# Fitting a two-helix minibinder to RsfS

The surface this binder covers on the ribosomal silencing factor RsfS, from Alphaproteobacteria, has three parts: a serine-bearing loop, a sheet whose hydrophobic side chains are bordered by acidic ones, and a helical stretch rich in aromatic rings. A 68-residue minibinder lays two helices across them.

Target sequence: MKKPKTLSSKQLLEFTLKSLENDKGIDIVSIDLVGRSSIADYMIVASGNTVRQVTAMANNLIKKYKEAGIKTPSPEGMSNGDWVLIDANDILVHIFRPEVRDFYSLEKMWEKSVEEITSDIIKN

Starting binder sequence: SKEEFRALAIQDIKDLIDHYKEVKDESIATIKANPGDKGLVKYLLYLLDEMAPMIGPLIRKIIRRAFN

Co-folded model of the target and the binder:
């Protein structure tokens, strides 16, 4: 029997949320996208109050993924720290400064679609 | 079904592109309405410059998951 070192998507979600909480992430939300969008199984959106906090949250999460054997491509947006995108395969993480999060409003795109699709899926 | 998943992917890409265009159009309209507010103009242009390079990676992720 092989000893798996990979986490399930749900375990990876919890692992990710814990990291963001430990780094005092603000307004952390997760959205279940299974059957509702093709971009990921879960999307996580969180805020850090400063560029420094955003980049620290991102760097710590990436370090924890690496230590757990989770492959990720290089994050997008790390140099500016206004919006960092981390692609953990079935988990997609957005870390924003709060005013940038409000301006882009990207989570709104998937929030409505998820709610509509979730109603139909639960019925079935 | 794979057909439904691919349809979601096509819609995701369209929605993402449309959302970016909406943010851009609103920002340009705001700049035109406030030509003397140089700080606001600089800020909006900065945010658009930061948003644009994030769109490609998001689209590539959608394509990878739905068509690969």
């Amino acid at each position: 029997m092989k000893k798996p070192k990979t986490l399930s998507s749900k375990q990876l979600l919890e692992f990710t949320l814990k990291s963001l909480e430990n780094d005092k992430g603000i307004d952390i939300v997760s959205i279940d996208l299974v059957g509702r969008s093709s971009i990921a199984d879960y999307m996580i959106v969180a805020s850090g109050n400063t560029v420094r906090q955003v980049t620290a949250m991102a760097n710590n999460l990436i370090k924890k993924y690496k230590e757990a054997g989770i492959k990720t491509p290089s994050p997008e947006g790390m140099s500016n720290g206004d919006w960092v995108l981390i692609d953990a395969n079935d988990i997609l993480v957005h870390i924003f400064r709060p005013e940038v999060r409000d301006f882009y409003s990207l989570e709104k795109m998937w929030e409505k679609s998820v709610e509509e699709i979730t109603s139909d899926i639960i019925k079935n | 079904s794979k057909e439904e998943f691919r349809a979601l992917a096509i819609q995701d890409i369209k929605d993402l592109i449309d959302h970016y265009k909406e943010v851009k159009d609103e920002s340009i309209a705001t700049i035109k309405a406030n030509p003397g507010d140089k700080g606001l103009v600089k800020y909006l242009l900065y945010l658009l410059d930061e948003m644009a390079p994030m769109i490609g990676p998001l689209i590539r992720k959608i394509i990878r998951r739905a068509f690969n």

All structures and binding effects described here are predictions, with no measurements behind them. Each step introduces several mutations into the parent sequence, the best binder so far.

## The serine loop and the acidic rim

Step 1 mutates Tyr46 to Gln, Met54 to Arg and Arg65 to Ile. The modelled interface deteriorates sharply. In the parent sequence, Tyr46 hydrogen-bonds to target Asp82, Met54 rests against target Trp83, and Arg65 forms salt bridges with target Asp41 and Asp90. Isoleucine cannot pair with those acids, but the variant has no reliable pose, so its contacts are unknown.

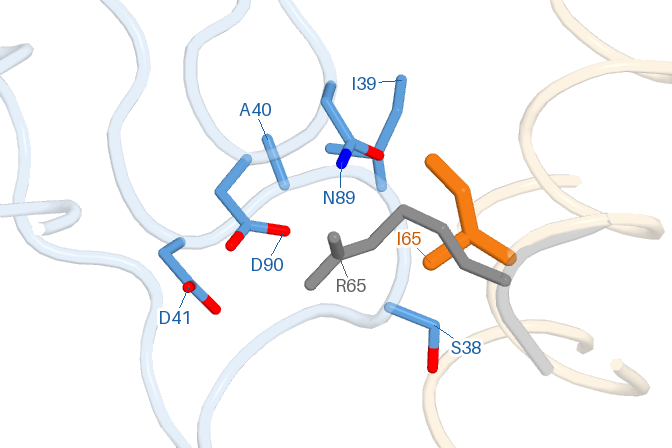
Arg65 to Ile, overlaid on the parent's pose near target Asp41 and Asp90, with the old side chain gray, the new one orange and target residues blue. These views use one predicted model apiece and draw its polar contacts as dashes; the text goes by what most predictions agree on, which may be fewer bonds.

Step 2 changes Asp12 to Asn, Leu47 to His and Glu50 to Arg, and the modelled interface deteriorates. Asn12 preserves the hydrogen bonds to target Ser37 and Ser38, and Arg50 still bonds to target Asn80. His47 stays against target Phe103 but loses Val100 and Tyr104, so poorer coverage of that hydrophobic patch is a plausible cause.

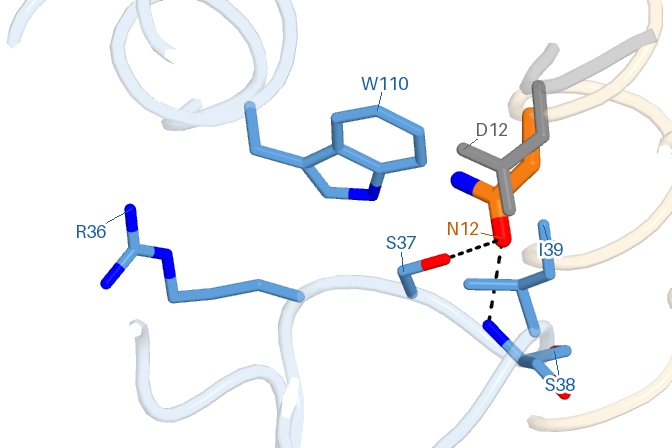
Asp12 to Asn beside target Ser37 and Ser38.

With Leu8 to Lys, Asp12 to Asn and Arg65 to Lys in step 3, the modelled interface deteriorates badly. Lys65 retains the positive charge but loses the salt bridges, perhaps because it lacks arginine's reach and broad guanidinium group. Lys8 only grazes target Gly35, and binder positions 5, 9, 12 and 65 all lose their hydrogen bonds to target Ser38.

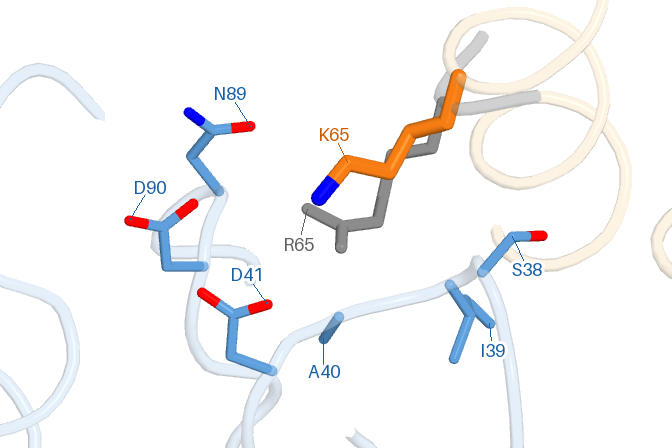
Arg65 to Lys near target Ile39, Asp41 and Asp90.

## The sheet and the binder's margins

Step 4 brings Glu4 to Lys and Pro53 to Lys. The modelled interface improves, and both mutations join the parent sequence. Neither position holds a lasting contact with the target, before or after. Removing a proline may steady the second helix, and added positive charge may suit the acidic surface. Nearby, binder Met51 replaces Leu58 against target Trp83, and binder Glu50 no longer sits close to the like-charged target Asp82.

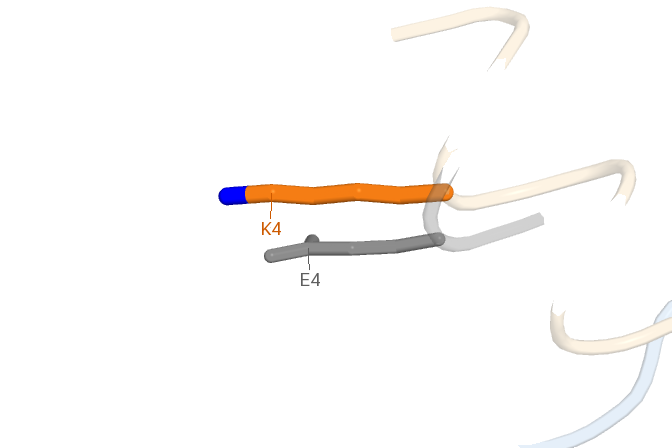
Glu4 to Lys, with no target residue close enough to show.

In step 5, Glu22 to Phe, Ile62 to Asp and Arg65 to Met make the modelled interface deteriorate steeply. The binder takes a different pose, in which none of the three engages the target. Ile62 previously lay against target Ile39, a poor partner for a carboxylate, and neutral methionine cannot replace the salt bridges of Arg65. Either change could dislodge this end of the helix.

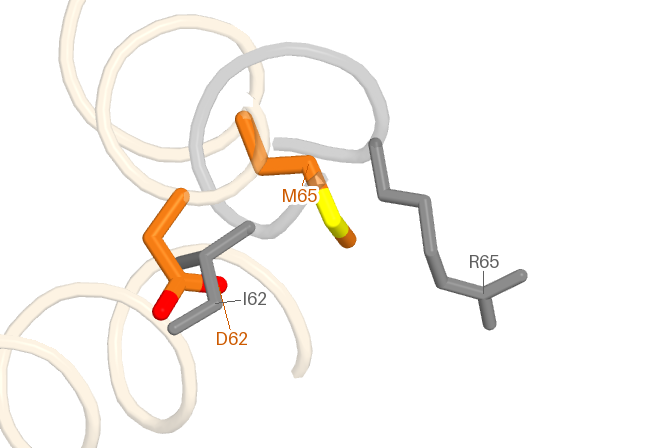
Arg65 to Met and Ile62 to Asp, with the old binder overlaid on the new pose.

Step 6 combines Phe5 to Met, Lys42 to Asp and Leu58 to Met. The modelled interface improves, making this the new parent sequence. Met58 keeps target Ile39 and Leu92 while trading Leu85 for Trp83, suggesting that a longer, flexible hydrophobic chain fits the sheet well. Met5 inherits the contact with target Ser38, and position 42 stays clear of the target. The share owed to each mutation is unknown.

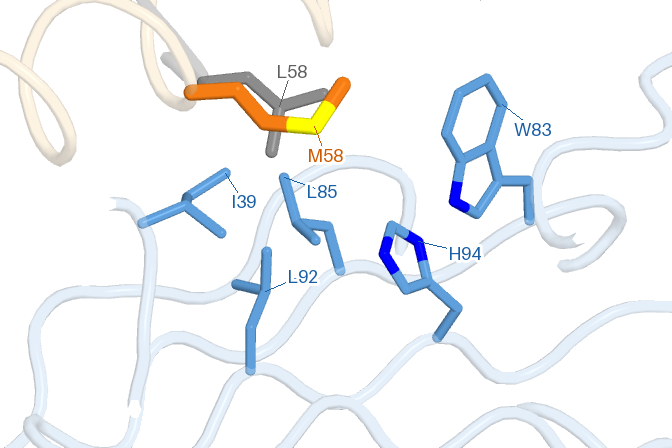
Leu58 to Met among target Ile39, Trp83, Leu85 and Leu92.

Asp12 to Arg, Tyr43 to Phe and Lys61 to Gln make up step 7, where the modelled interface deteriorates severely. No dependable pose emerges. In the parent sequence, Lys61 pairs with target Asp87 and bonds to the backbone of Ile39 and Asn89, while binder Asp12 holds the target's loop serines. Disrupting those networks probably matters more than altering Tyr43, which only skims the target.

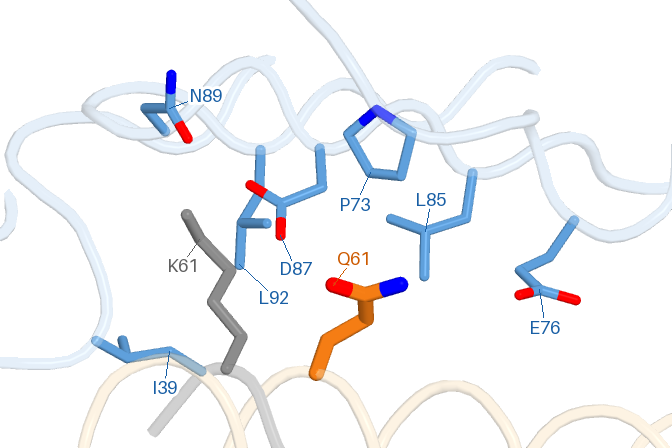
Lys61 to Gln near target Ile39, Asp87 and Asn89.

Step 8 mutates Arg6 to Gln, Glu22 to Ser and Pro57 to Ala. The modelled interface improves, and all three are carried forward. Positions 6 and 22 remain out of regular contact. Ala57 meets target Glu76 as proline did, and binder Met58 now also reaches target His94. Alanine restores a backbone NH within the helix, so a better-formed helix may contribute.

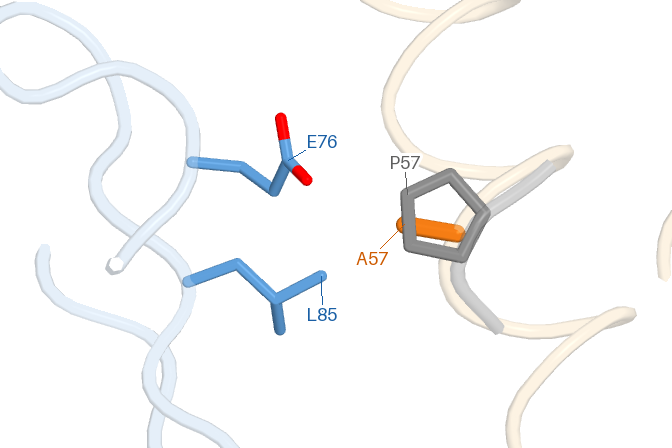
Pro57 to Ala beside target Glu76 and Leu85.

## The first helix and the aromatic patch

Step 9 pairs Asp12 to Phe with Lys61 to Arg, and the modelled interface deteriorates greatly. Arg61 reproduces the lysine's contacts. Phe12 finds target Ile39, Met109 and Trp110 but gives up the hydrogen bonds to Ser37 and Ser38. The likeliest reading is that hydrophobic contact cannot make up for those polar bonds.

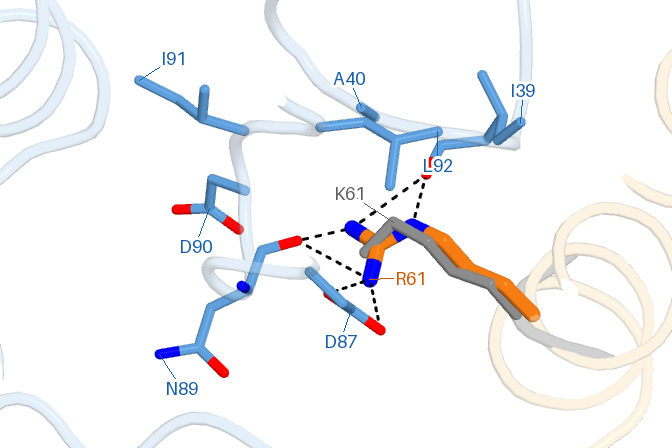
Lys61 to Arg among target Ile39, Asp87, Asn89 and Leu92.

After Leu8 to His and Leu47 to Phe in step 10, the modelled interface deteriorates. His8 adds a hydrogen bond to the backbone of target Gly35. Phe47 keeps target Phe103 and Tyr104 and extends to Asp82 and Val100. These apparent gains leave the result unexplained.

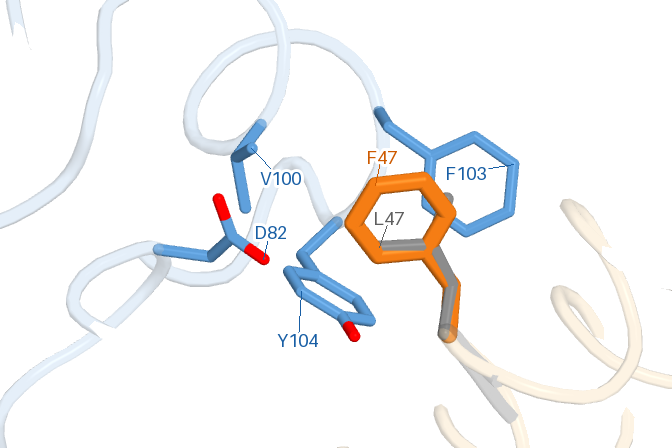
Leu47 to Phe near target Asp82, Val100, Phe103 and Tyr104.

Step 11 introduces Met5 to Ser, Leu8 to Thr and Ser27 to Tyr. The modelled interface deteriorates sharply. Ser5 exchanges close packing with target Ser38 for a backbone hydrogen bond, and Thr8 loses target Arg36, so these small polar residues may cover the loop too thinly. Tyr27 merely brushes target Phe103, which gains binder Tyr43 as a neighbor but loses Val23 and Leu44.

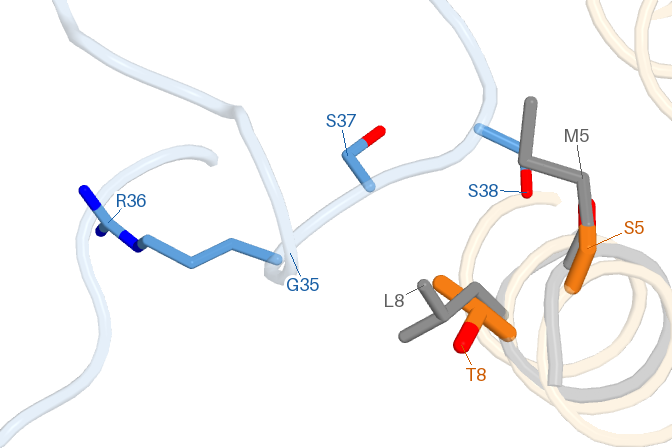
Leu8 to Thr and Met5 to Ser along the target loop from Gly35 to Ser38.

In step 12, with Leu16 to Phe, His19 to Leu and Arg65 to Met, the modelled interface deteriorates heavily. The pose changes, and none of the new side chains settles on the target. Gone are Leu16's contacts with target Met109 and Trp110, His19's bond to the backbone of target Tyr104, and Arg65's salt bridges. Both helices lose attachments, so no single cause stands out.

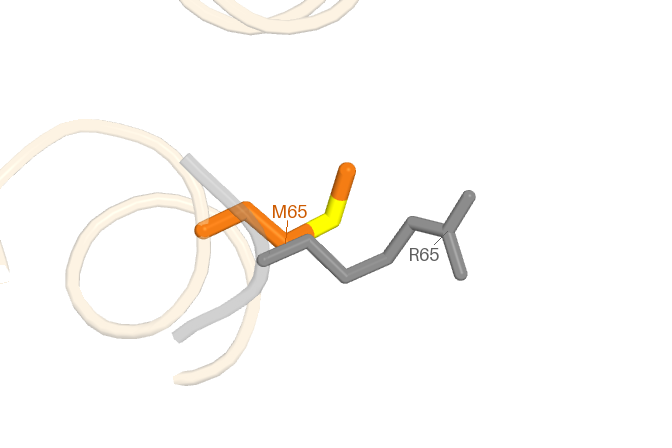
Arg65 to Met, with the old binder superimposed on the new pose.

Step 13 changes Ala9 to Tyr, Asp15 to Asn and Met51 to Ile, and the modelled interface deteriorates by a wide margin. Tyr9 leans on target Ser38 without alanine's backbone hydrogen bond, while Asn15 stays peripheral. Ile51 retains target Trp83 and Tyr104 and adds Phe103. Bulk at position 9 or branching at 51 may strain the fit, though the contacts hardly explain so large a decline.

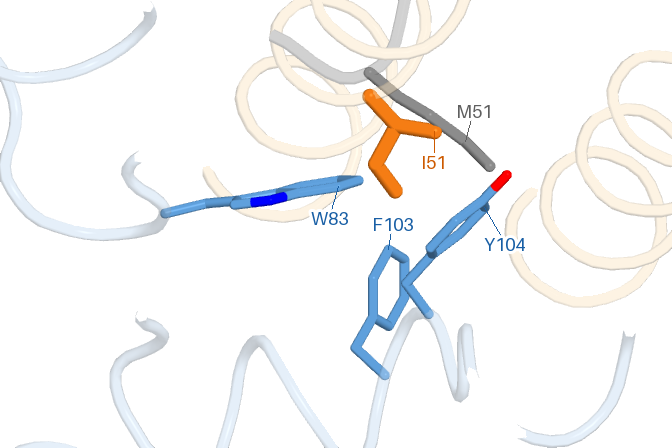
Met51 to Ile among target Trp83, Phe103 and Tyr104.

## Along the second helix

Step 14 takes Asp15 to Asn, Val23 to Leu and Lys61 to Pro. The modelled interface deteriorates drastically. The binder shifts to another pose, losing Val23's contact with target Phe103 and Lys61's network around target Asp87. Proline is the leading suspect, since it removes the charge and tends to disrupt a helix.

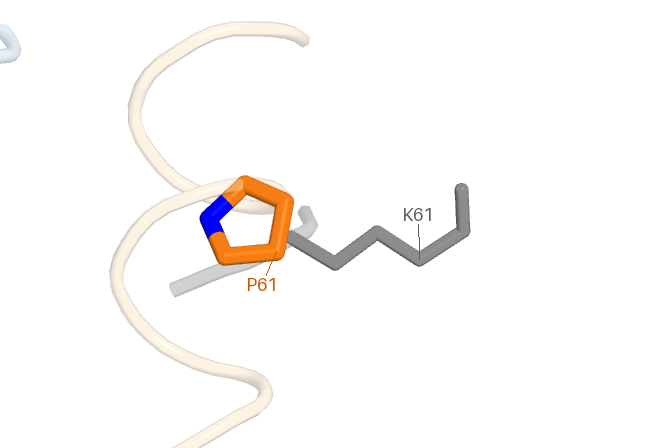
Lys61 to Pro, with the old binder aligned to the new pose.

Leu8 to Arg, Asp15 to Met and Leu47 to Arg, in step 15, leave the modelled interface about level, and the parent sequence stays. Arg47 lies against target Val100, Phe103 and Tyr104 while forming a salt bridge with Asp82. Arg8 keeps the loop contacts, and Met15 settles against target Met109. Arginine's long aliphatic stem may stand in for leucine at both sites, but the added contacts bring no net gain.

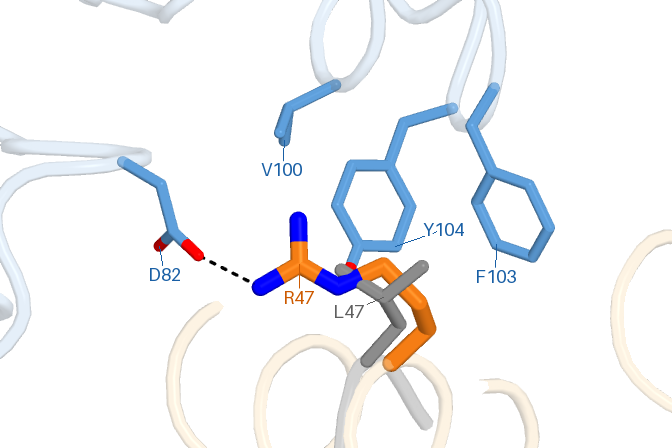
Leu47 to Arg near target Asp82, Phe103 and Tyr104.

Step 16 mutates Leu16 to Gln, Tyr43 to Val and Arg64 to Gln, and the modelled interface deteriorates steeply. Polar Gln16 scarcely reaches target Met109 and Trp110, Val43 loses tyrosine's glancing contacts, and Gln64 forfeits the salt bridge to target Asp87. The hydrophobic and electrostatic losses may well add up.

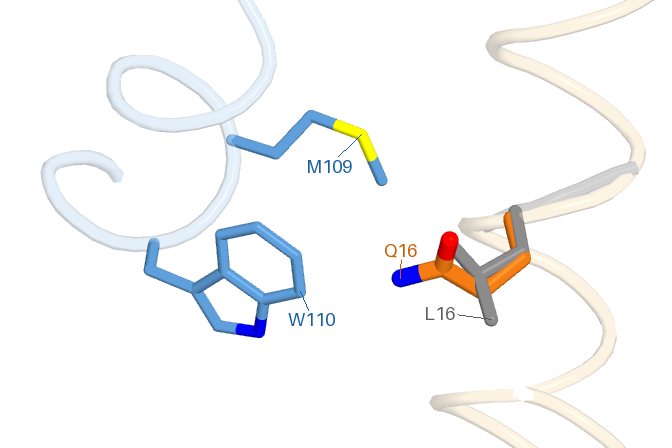
Leu16 to Gln beside target Met109 and Trp110.

With Asp12 to Gly, Tyr43 to Trp and Glu50 to Phe in step 17, the modelled interface deteriorates. Gly12 has no side chain to hold the target serines. Trp43 reaches target Val100, and Phe50 swaps a hydrogen bond to target Asn80 for contact with Gly77 and Trp83, while binder Met51 loses that tryptophan. The new rings seem insufficient to offset the losses.

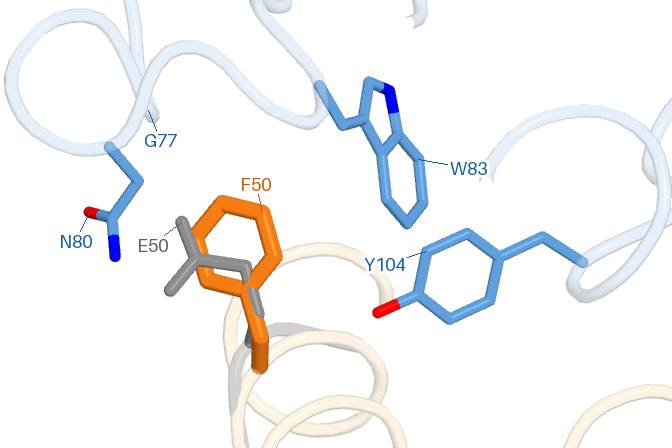
Glu50 to Phe near target Gly77, Asn80 and Trp83.

Step 18 combines Leu8 to Tyr, Leu47 to Val and Ala57 to Glu. The modelled interface deteriorates severely. Tyr8 gains a bond to the backbone of target Gly35, and Val47 keeps leucine's partners. Glu57, however, puts a negative charge next to target Glu76, making repulsion the most visible explanation.

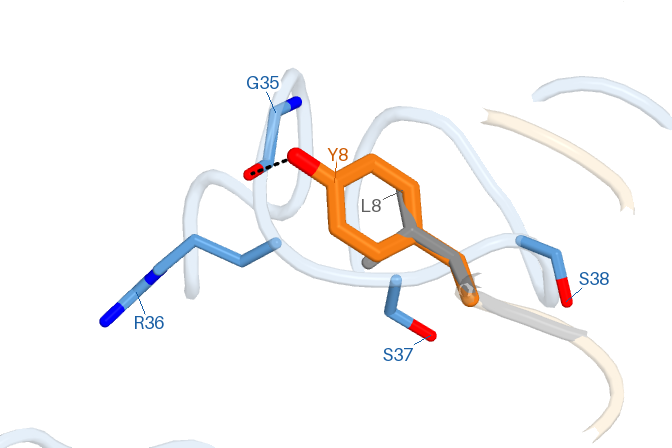
Leu8 to Tyr beside target Gly35, Arg36 and Ser37.

## The whole interface

The best design is the parent sequence from step 8, whose modelled interface is confidently predicted and greatly improved over the start. It carries Glu4 to Lys, Phe5 to Met, Arg6 to Gln, Glu22 to Ser, Lys42 to Asp, Pro53 to Lys, Pro57 to Ala and Leu58 to Met.

Final binder sequence: SKEKMQALAIQDIKDLIDHYKSVKDESIATIKANPGDKGLVDYLLYLLDEMAKMIGAMIRKIIRRAFN

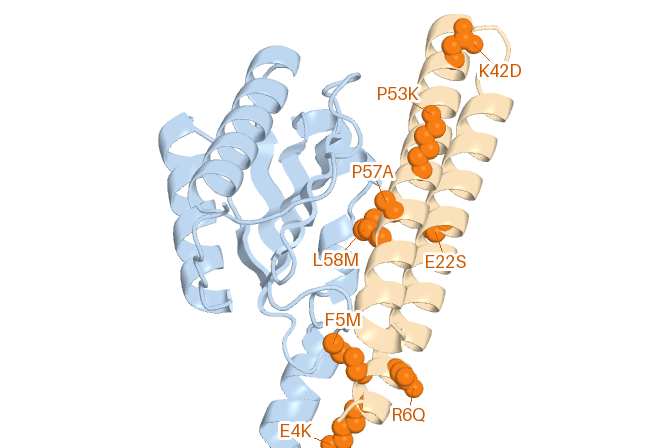
The final complex, with the target pale blue, the binder pale orange and side chains that differ from the start as orange spheres.

Because the mutations come in groups, preferences at single positions are inferences. The predictions favor keeping two polar anchors on the binder. One is Asp12, hydrogen-bonded to target Ser37 and Ser38. The other is the basic cluster of Lys61, Arg64 and Arg65, facing target Asp87, Asp41 and Asp90. Every variant that alters either anchor fares worse, even when the charge is preserved.

Around these anchors, the predictions favor hydrophobic side chains of moderate size: Leu16 against target Met109 and Trp110, Ile62 against target Ile39, and methionines at 51, 54 and 58 around target Trp83. Leucine suits binder positions 8 and 47, with arginine apparently tolerated at both. The models argue against proline within the second helix, an acid beside target Glu76, and trading the polar anchors for hydrophobic bulk.